The starting design was an 83-residue minibinder that sat against a phytanoyl-CoA dioxygenase from Pseudomonadota, with one strand paired to a short target strand and its first helix lying across the neighbouring loops. The structures and effects described here are all computed predictions, with no experiments behind them.

Target sequence: MKPEDVLTHPALVLTEVQRIAYFADGFLVLPDYVPQAWLVRLRTATQEMLERSRSVTQSDGVFVLEEGHGPDTPRLHRVTSPQDQHKTFWEFMCDPVMTDLAADVVGPDVKFHHAKLNVKSERGTRGFKWHQDIPAWPHTDYSPVTIGVYVNGCDDDMGPLSFVRGSHLGPLHSQYDDSGAFVVRVRDAVVRAIPPESIVTATGGPGTTVLLNCRTIHGSLENRSDRARPLLLPVYSSADSFAYTPSPIVSPHMGDVVRGRPAKHACFDPRPCELPPDFRAGYTPPWAMQKQEEDRVPAM

Starting binder: EKPEKVPFEFTRPIEGPLDVDWIANIILGILRNLFKGVDVDKYREDAERFVREAIEAGYTSFEEVLNRAFSASFDLVLERVSQ

Predicted structure:
Amino acid sequence: MKPEDVLTHPALVLTEVQRIAYFADGFLVLPDYVPQAWLVRLRTATQEMLERSRSVTQSDGVFVLEEGHGPDTPRLHRVTSPQDQHKTFWEFMCDPVMTDLAADVVGPDVKFHHAKLNVKSERGTRGFKWHQDIPAWPHTDYSPVTIGVYVNGCDDDMGPLSFVRGSHLGPLHSQYDDSGAFVVRVRDAVVRAIPPESIVTATGGPGTTVLLNCRTIHGSLENRSDRARPLLLPVYSSADSFAYTPSPIVSPHMGDVVRGRPAKHACFDPRPCELPPDFRAGYTPPWAMQKQEEDRVPAM
Amino acid sequence: EKPEKVPFEFTRPIEGPLDVDWIANIILGILRNLFKGVDVDKYREDAERFVREAIEAGYTSFEEVLNRAFSASFDLVLERVSQ
């Protein structure tokens, strides 16, 4: 659904100023958005994922581990498809607190694509370099929105999300390196061209929520604090927006209409998207792809 | 429950590239969503063939090629899953 058609529908959660800001900026920050009753449940489910990870000795299709992970000192980087691992996450992702919020920026018929729980363990050494998301999972249009929730909040030293204001209005940059590997980052020339005044960092208390457009250049620094930073990241789209490449993250819930009705048409935006690799041969997390690039191109 | 064929609505006027692989990817992505639980990727060669046939028939716009090849691909998958 086109942004102008989205804006013809009454706002459910956002003010009209906030809706306009999302389309102008490519992100929106909602301090303390998630109700306390949901936060209690989400923290419990997040802690259960951390406890399950203790018995995992190497990264697998569910748990992505950080260096130094062990049963006594769990260091979790990601839970892939958390909605498939604990029903609390799926119940939350289907709740109007999330689906009405999505509808304000994608339209009244909302479809689930995928989700991840990105945890930065305390004193973690991994960030996410500047990248755009949609090149990994192209859709027929650019409806997709990521609605990120800081389950435990996020301070400046906890590896907060940073965004390039207005970058969703610009081109999709190649995320292939010179060797032809898909590295899920924009090239250094693009990074050097980012105006410092356009960079916005999202911090806030538990339940602070971020809307992130699928084209927006964003990243995060390492977690330098003594606290883990769980960030729940469901991706929604308009029901008339269709993913058309094999997804890097698979779920039985992919393509479920979680608000409103199935689409009667497919909406197409002709702006080009460079195709990702065929992820059916295996998926590497973005931070690991970014490290593989560094290892292939040693300091010269 | 049987899926319904959906037409494309273009957000902008377009004469897009007639890249067979790109158009076939779009077709299969839509079919994958419409035919949940069906391995629609088995029909990639058929979708590519329908795209080439539309081009050979003299259709030059991205919209015309996509809509014709999608319709043929949808009908093929529907026929096969209905047997």
């Amino acid at each position: 659904m086109k942004p102008e058609d989205v804006l013809t529908h009454p706002a459910l959660v956002l003010t009209e100023v906030q809706r306009i800001a999302y389309f102008a900026d490519g992100f929106l920050v909602l301090p303390d958005y998630v109700p306390q009753a949901w936060l209690v449940r989400l923290r419990t489910a997040t802690q259960e994922m951390l406890e399950r990870s203790r018995s995992v000795t190497q990264s697998d299709g569910v748990f992505v581990l950080e260096e130094g992970h062990g049963p006594d000192t769990p260091r979790l980087h990601r839970v892939t498809s958390p909605q498939d691992q604990h029903k609390t996450f799926w119940e939350f992702m289907c709740d109007p607190v999330m689906t009405d919020l999505a509808a304000d920026v994608v339209g009244p018929d909302v479809k689930f694509h995928h989700a991840k729980l990105n945890v930065k363990s305390e004193r973690g050494t991994r960030g996410f370099k500047w990248h755009q998301d949609i090149p990994a999972w192209p859709h027929t249009d650019y409806s997709p929105v990521t609605i990120g929730v800081y389950v435990n909040g996020c301070d400046d030293d906890m590896g907060p999300l940073s965004f390039v204001r207005g970058s969703h209005l610009g081109p999709l940059h190649s995320q292939y390196d010179d060797s032809g590997a898909f590295v899920v980052r924009v090239r250094d020339a693009v990074v050097r061209a980012i105006p410092p005044e356009s960079i916005v960092t999202a911090t806030g208390g538990p339940g602070t929520t971020v809307l992130l457009n699928c084209r927006t250049i964003h990243g995060s620094l390492e977690n330098r604090s003594d606290r883990a930073r769980p960030l729940l990241l469901p991706v929604y789209s308009s029901a008339d927006s269709f993913a058309y490449t094999p997804s890097p993250i698979v779920s039985p819930h992919m393509g479920d209409v979680v608000r409103g009705r199935p689409a009667k048409h497919a909406c197409f935006d002709p702006r080009p998207c460079e195709l990702p690799p065929d992820f059916r041969a295996g998926y590497t997390p973005p931070w690991a792809m970014q490290k593989q690039e560094e290892d292939r191109v040693p300091a010269m | 429950e049987k899926p319904e064929k959906v037409p494309f609505e273009f957000t902008r006027p377009i004469e897009g590239p007639l890249d067979v692989d790109w158009i076939a990817n779009i077709i299969l992505g839509i079919l994958r969503n419409l035919f949940k639980g069906v391995d629609v990727d088995k029909y990639r060669e058929d979708a590519e063939r329908f795209v080439r046939e539309a081009i050979e028939a003299g259709y030059t716009s991205f919209e015309e090629v996509l809509n014709r090849a999608f319709s043929a691909s949808f009908d093929l998958v529907l026929e096969r899953v209905s047997q």

Along the strand pairing, binder Pro7, Glu9 and Thr11 made backbone hydrogen bonds to target Ala266 and Phe268. The Phe268 side chain was surrounded by binder Phe10, Ile14, Trp22, Ile26 and Phe62, while the first helix also met target Phe242 and Tyr244. Binder Arg12, Lys36 and Asp41 formed salt bridges with target Asp269, Asp256 and Arg280, respectively. Each step made one swap in the working design, meaning the best binder up to that point.

Introducing Glu9Asn was predicted to lower binding. Glu9, on the binder strand, had rested against target His265 and hydrogen-bonded to it. The variant could not be placed reliably, so its contacts are unknown, but asparagine is a poor strand former and may have unsettled the pairing. Glu9 stayed.

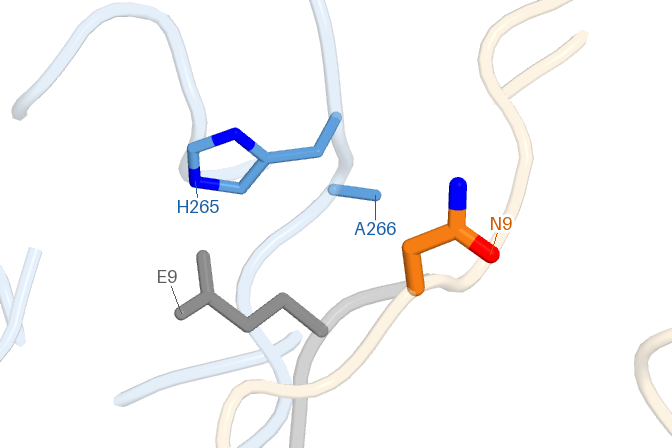
Glu9Asn overlaid on the earlier pose near target His265 and Ala266, with the old side chain gray, the new one orange and target residues blue. Here and below, any dashes link polar atoms that lie close in one sampled model; only those that persist from model to model count as bonds in the text.

Following Ile30Lys, the modelled complex was far less stable. Ile30 had reached from the first helix to target Thr140 and Phe242. No trustworthy pose emerged for the lysine variant, plausibly because a charge is costly to bury against an aromatic ring. The swap was dropped.

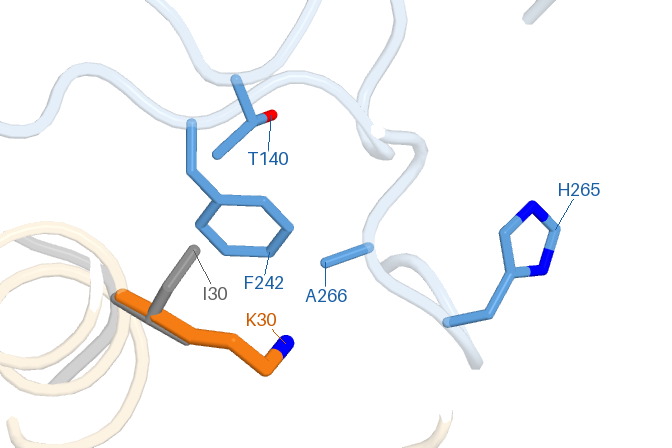
Ile30Lys overlaid on the earlier pose, with target Thr140, Phe242, His265 and Ala266.

Relative to the working design, Gly29Ile greatly weakened the predicted association. Gly29, also in the first helix, had only grazed target Ala243 and Tyr244, and the variant found no convincing placement. The helix probably passed too close to that loop to fit a branched side chain, so glycine remained.

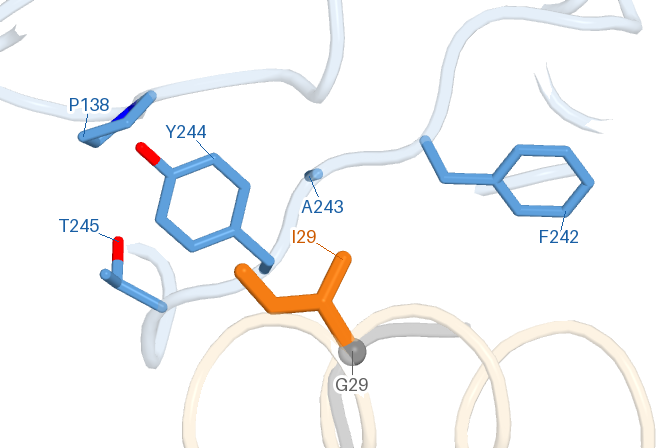
Gly29Ile overlaid on the earlier pose, beside target Pro138 and Phe242 through Thr245.

The Ile14Tyr variant had much higher predicted affinity and became the working design. In the binder loop after the strand, isoleucine had touched target Phe268 and Pro270, whereas tyrosine lay against Pro270 alone. The salt bridge from binder Lys36 to target Asp256 also disappeared. Aromatic rings stack well on proline, which may have helped, though the contacts alone do not explain so large a gain.

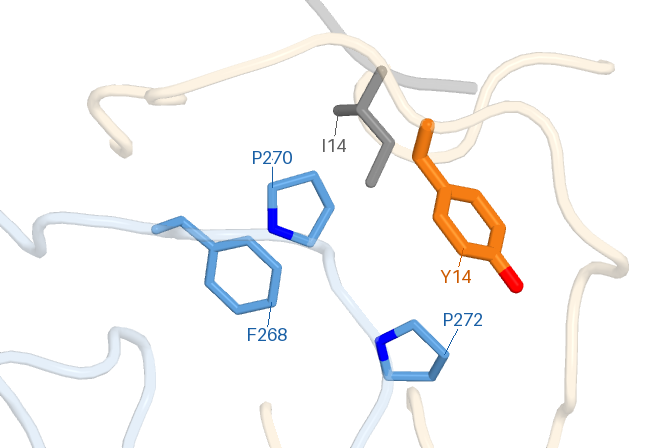
Ile14Tyr with target Phe268, Pro270 and Pro272.

Per the model, Phe8Trp lowered affinity sharply. In the working design, this strand residue sat against target Ala266 and Phe268. Tryptophan kept both and reached Thr140, and binder Glu9 regained a hydrogen bond to target His265. Those additions do not account for the loss; perhaps the larger ring strained the fit beside the paired strands. Phe8 was retained.

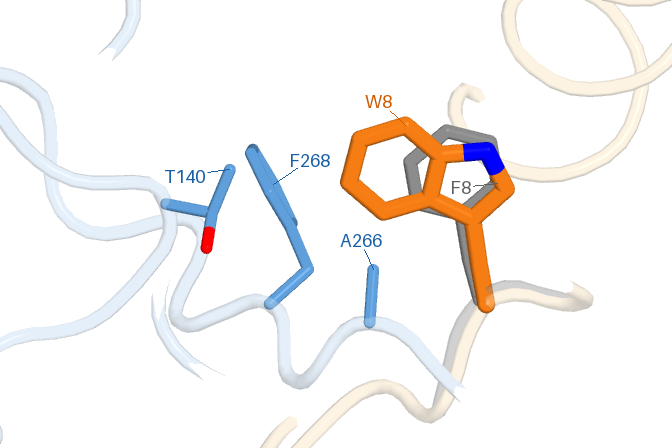
Phe8Trp with target Thr140, Ala266 and Phe268.

With Asn33Glu, computed affinity improved over the working design. Asparagine in the first helix had leaned on target Phe242. Glutamate did the same while forming a salt bridge with target Lys111, and binder Lys36 recovered its bridge to target Asp256. The longer, acidic side chain likely helped by pairing with a nearby positive charge. It was carried forward with Tyr14.

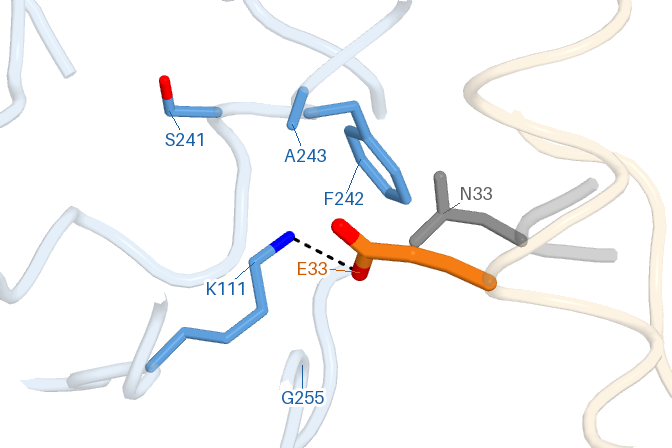
Asn33Glu with target Lys111, Ser241, Phe242, Ala243 and Gly255.

Introducing Glu9Val left predicted binding about the same. Valine preserved both the contact with target His265 and the backbone bonds to Ala266 and Phe268. This suggested that the position could do without a charge, and that valine suited the strand better than asparagine had, although that swap was made in an earlier background. The working design kept Glu9.

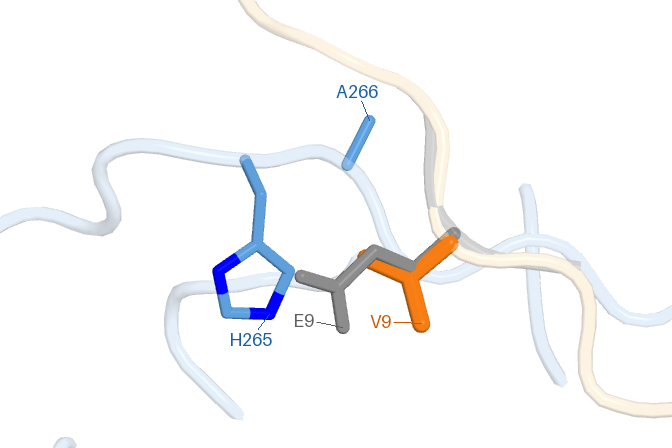
Glu9Val with target His265 and Ala266.

Following Glu9Tyr, the complex was predicted to be about equally stable. Tyrosine left target His265 to lie against Lys2 and Cys267, hydrogen-bonding to Lys2. The backbone pairing again survived, so it seemed to matter more than which neighbour the side chain touched. The swap was not adopted.

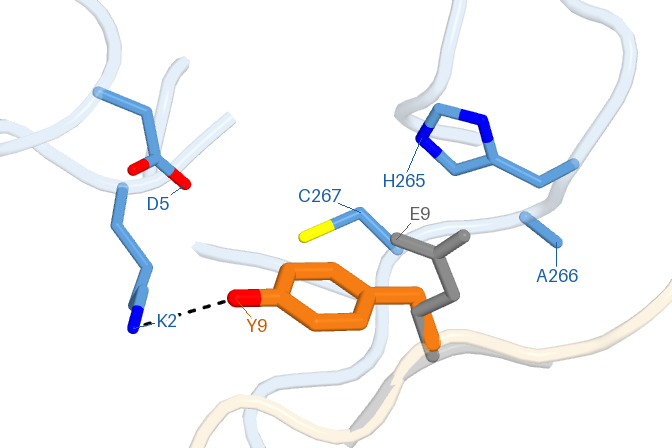
Glu9Tyr with target Lys2, Asp5, His265, Ala266 and Cys267.

Relative to the working design, Phe10Tyr did not appreciably alter the modelled association. Either ring on the binder strand met target Phe268. Nearby, binder Leu66 came into contact with Phe268 as Trp22 lost it, and binder Arg12 settled against target Asp269, while binder Lys36 lost its salt bridge. These shifts may have cancelled out, and Phe10 stayed.

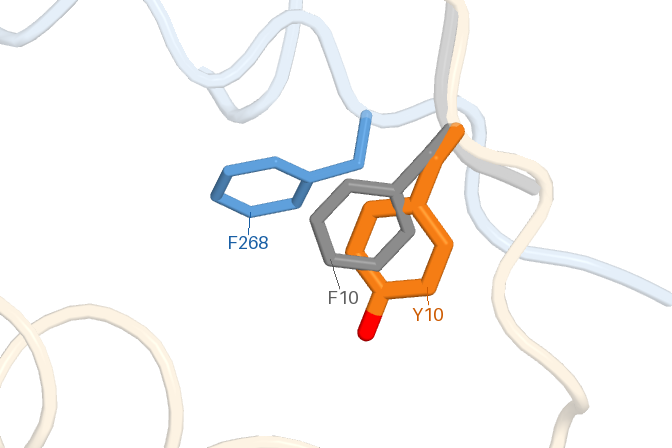
Phe10Tyr with target Phe268.

The Arg12Phe variant had far lower predicted affinity than the working design. From its loop, arginine had formed a salt bridge with target Asp269 and lain along Pro270 and Arg271, despite the latter's like charge. Phenylalanine made no lasting contact with the target. Losing both the ion pair and the packing was the likely cost, and the swap was discarded.

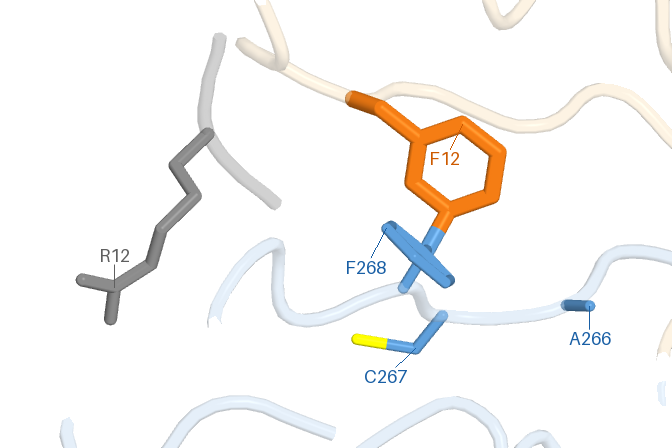
Arg12Phe, with the old binder overlaid on the new pose, near target Ala266, Cys267 and Phe268.

Per the model, Asn25Tyr probably made little difference to affinity. This first-helix position exchanged a contact with target Tyr244 for one with Leu275. Binder Val6 and Phe8 picked up target Phe242 and Phe268, respectively, but binder Trp22 lost its packing against Tyr244, and binder Arg32 came near the similarly charged target Arg280. It looked like an even trade, and the working design was unchanged.

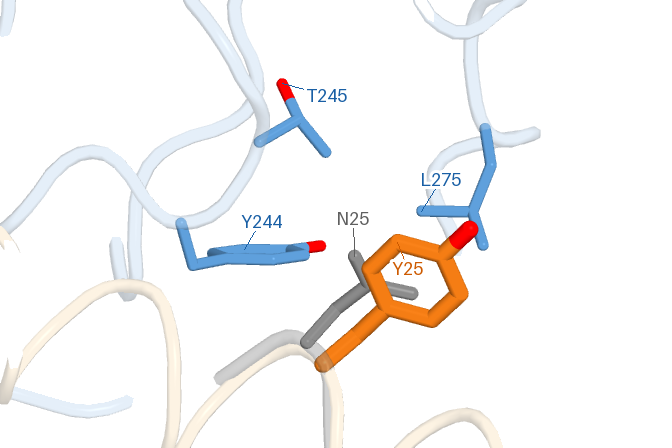
Asn25Tyr with target Tyr244, Thr245 and Leu275.

With Arg12Tyr, computed affinity fell far below that of the working design. Tyrosine did touch target Asp269 and Pro270, but arginine's salt bridge and its contact with Arg271 were gone, and binder Pro7 slipped off target His265. Since both aromatic replacements fared poorly, the charge pairing with Asp269 was probably what they lacked. Arg12 remained.

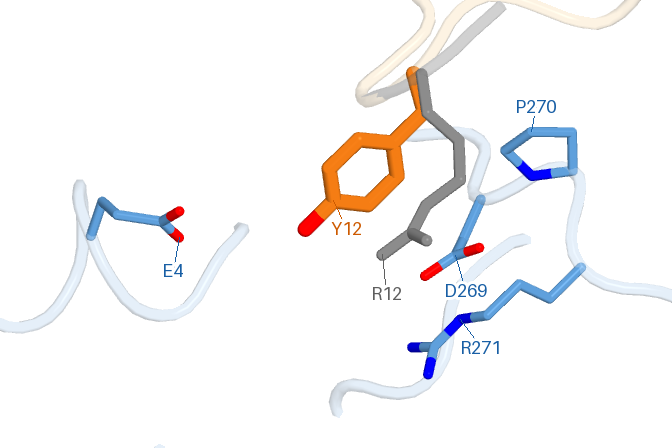
Arg12Tyr with target Glu4, Asp269, Pro270 and Arg271.

Introducing Asn25Thr raised predicted binding, and the swap joined the working design. Threonine held on to target Tyr244 while adding Leu275, whereas asparagine and tyrosine had each reached only one or the other. Binder Val6, Phe8 and Phe10 gained contacts with target Phe242, Phe268 and Pro270, respectively, although binder Pro7 and Trp22 stopped packing against target His265 and Tyr244. The compact, branched side chain may have helped by filling the space between Tyr244 and Leu275.

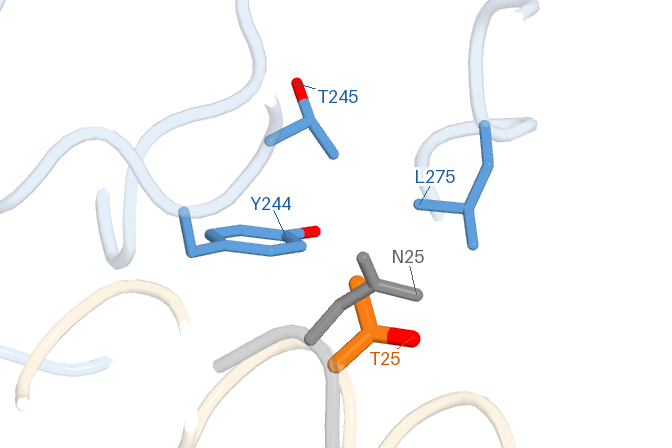
Asn25Thr with target Tyr244, Thr245 and Leu275.

Following Thr11Pro, the modelled complex was much less stable. Thr11, just past the binder strand, had touched target Lys2 and bonded to the backbone of Phe268 through both its own backbone and its side chain. Proline touched Lys2 and Cys267 but made neither bond, and its lack of an amide hydrogen and a hydroxyl likely frayed the pairing. Binder Pro7 regained target His265, while binder Val6 and Phe10 lost target Phe242 and Pro270. Thr11 was kept.

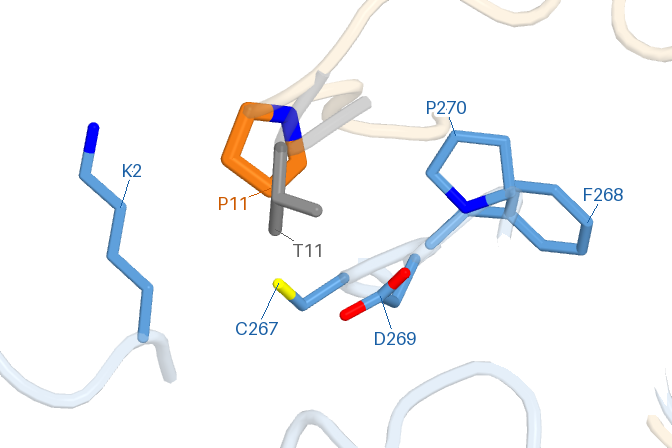
Thr11Pro with target Lys2 and Cys267 through Pro270.

The best design overall was Ile14Tyr/Asn25Thr/Asn33Glu, which was predicted to bind far better than the start and had a confidently modelled interface.

Final binder: EKPEKVPFEFTRPYEGPLDVDWIATIILGILRELFKGVDVDKYREDAERFVREAIEAGYTSFEEVLNRAFSASFDLVLERVSQ

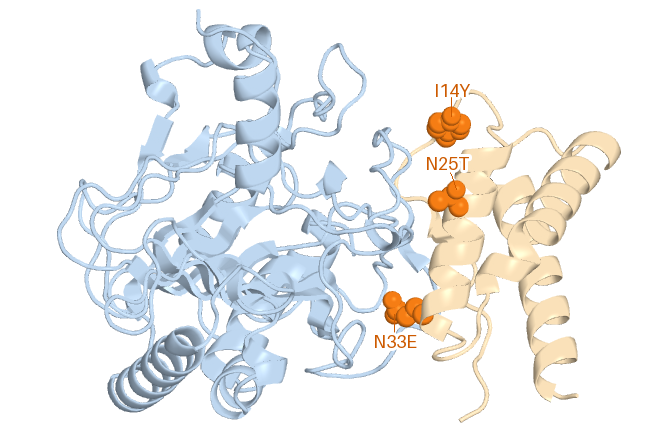
The whole final complex, with the target pale blue, the binder pale orange and the side chains that differ from the start as orange spheres.

For this target, the predictions favored a binder whose backbone paired with target Ala266 and Phe268 through positions 7, 9 and 11, and whose Phe8, Phe10, Trp22, Ile26 and Phe62 gathered around the Phe268 ring. Binder position 9 accepted glutamate, valine or tyrosine, and position 10 either phenylalanine or tyrosine. The following loop did best with threonine at 11, arginine at 12 facing target Asp269, and tyrosine at 14 against target Pro270.

Along the binder's first helix, the preferred residues were a compact threonine at 25 for target Tyr244 and Leu275, glycine at 29, a hydrophobic isoleucine at 30 for target Phe242, and an acidic glutamate at 33 for target Lys111. The changes to avoid in the binder, according to the predictions, were the extra bulk of tryptophan at 8 or isoleucine at 29, asparagine at 9 or proline at 11 along the pairing, an aromatic ring in place of Arg12, and lysine at 30.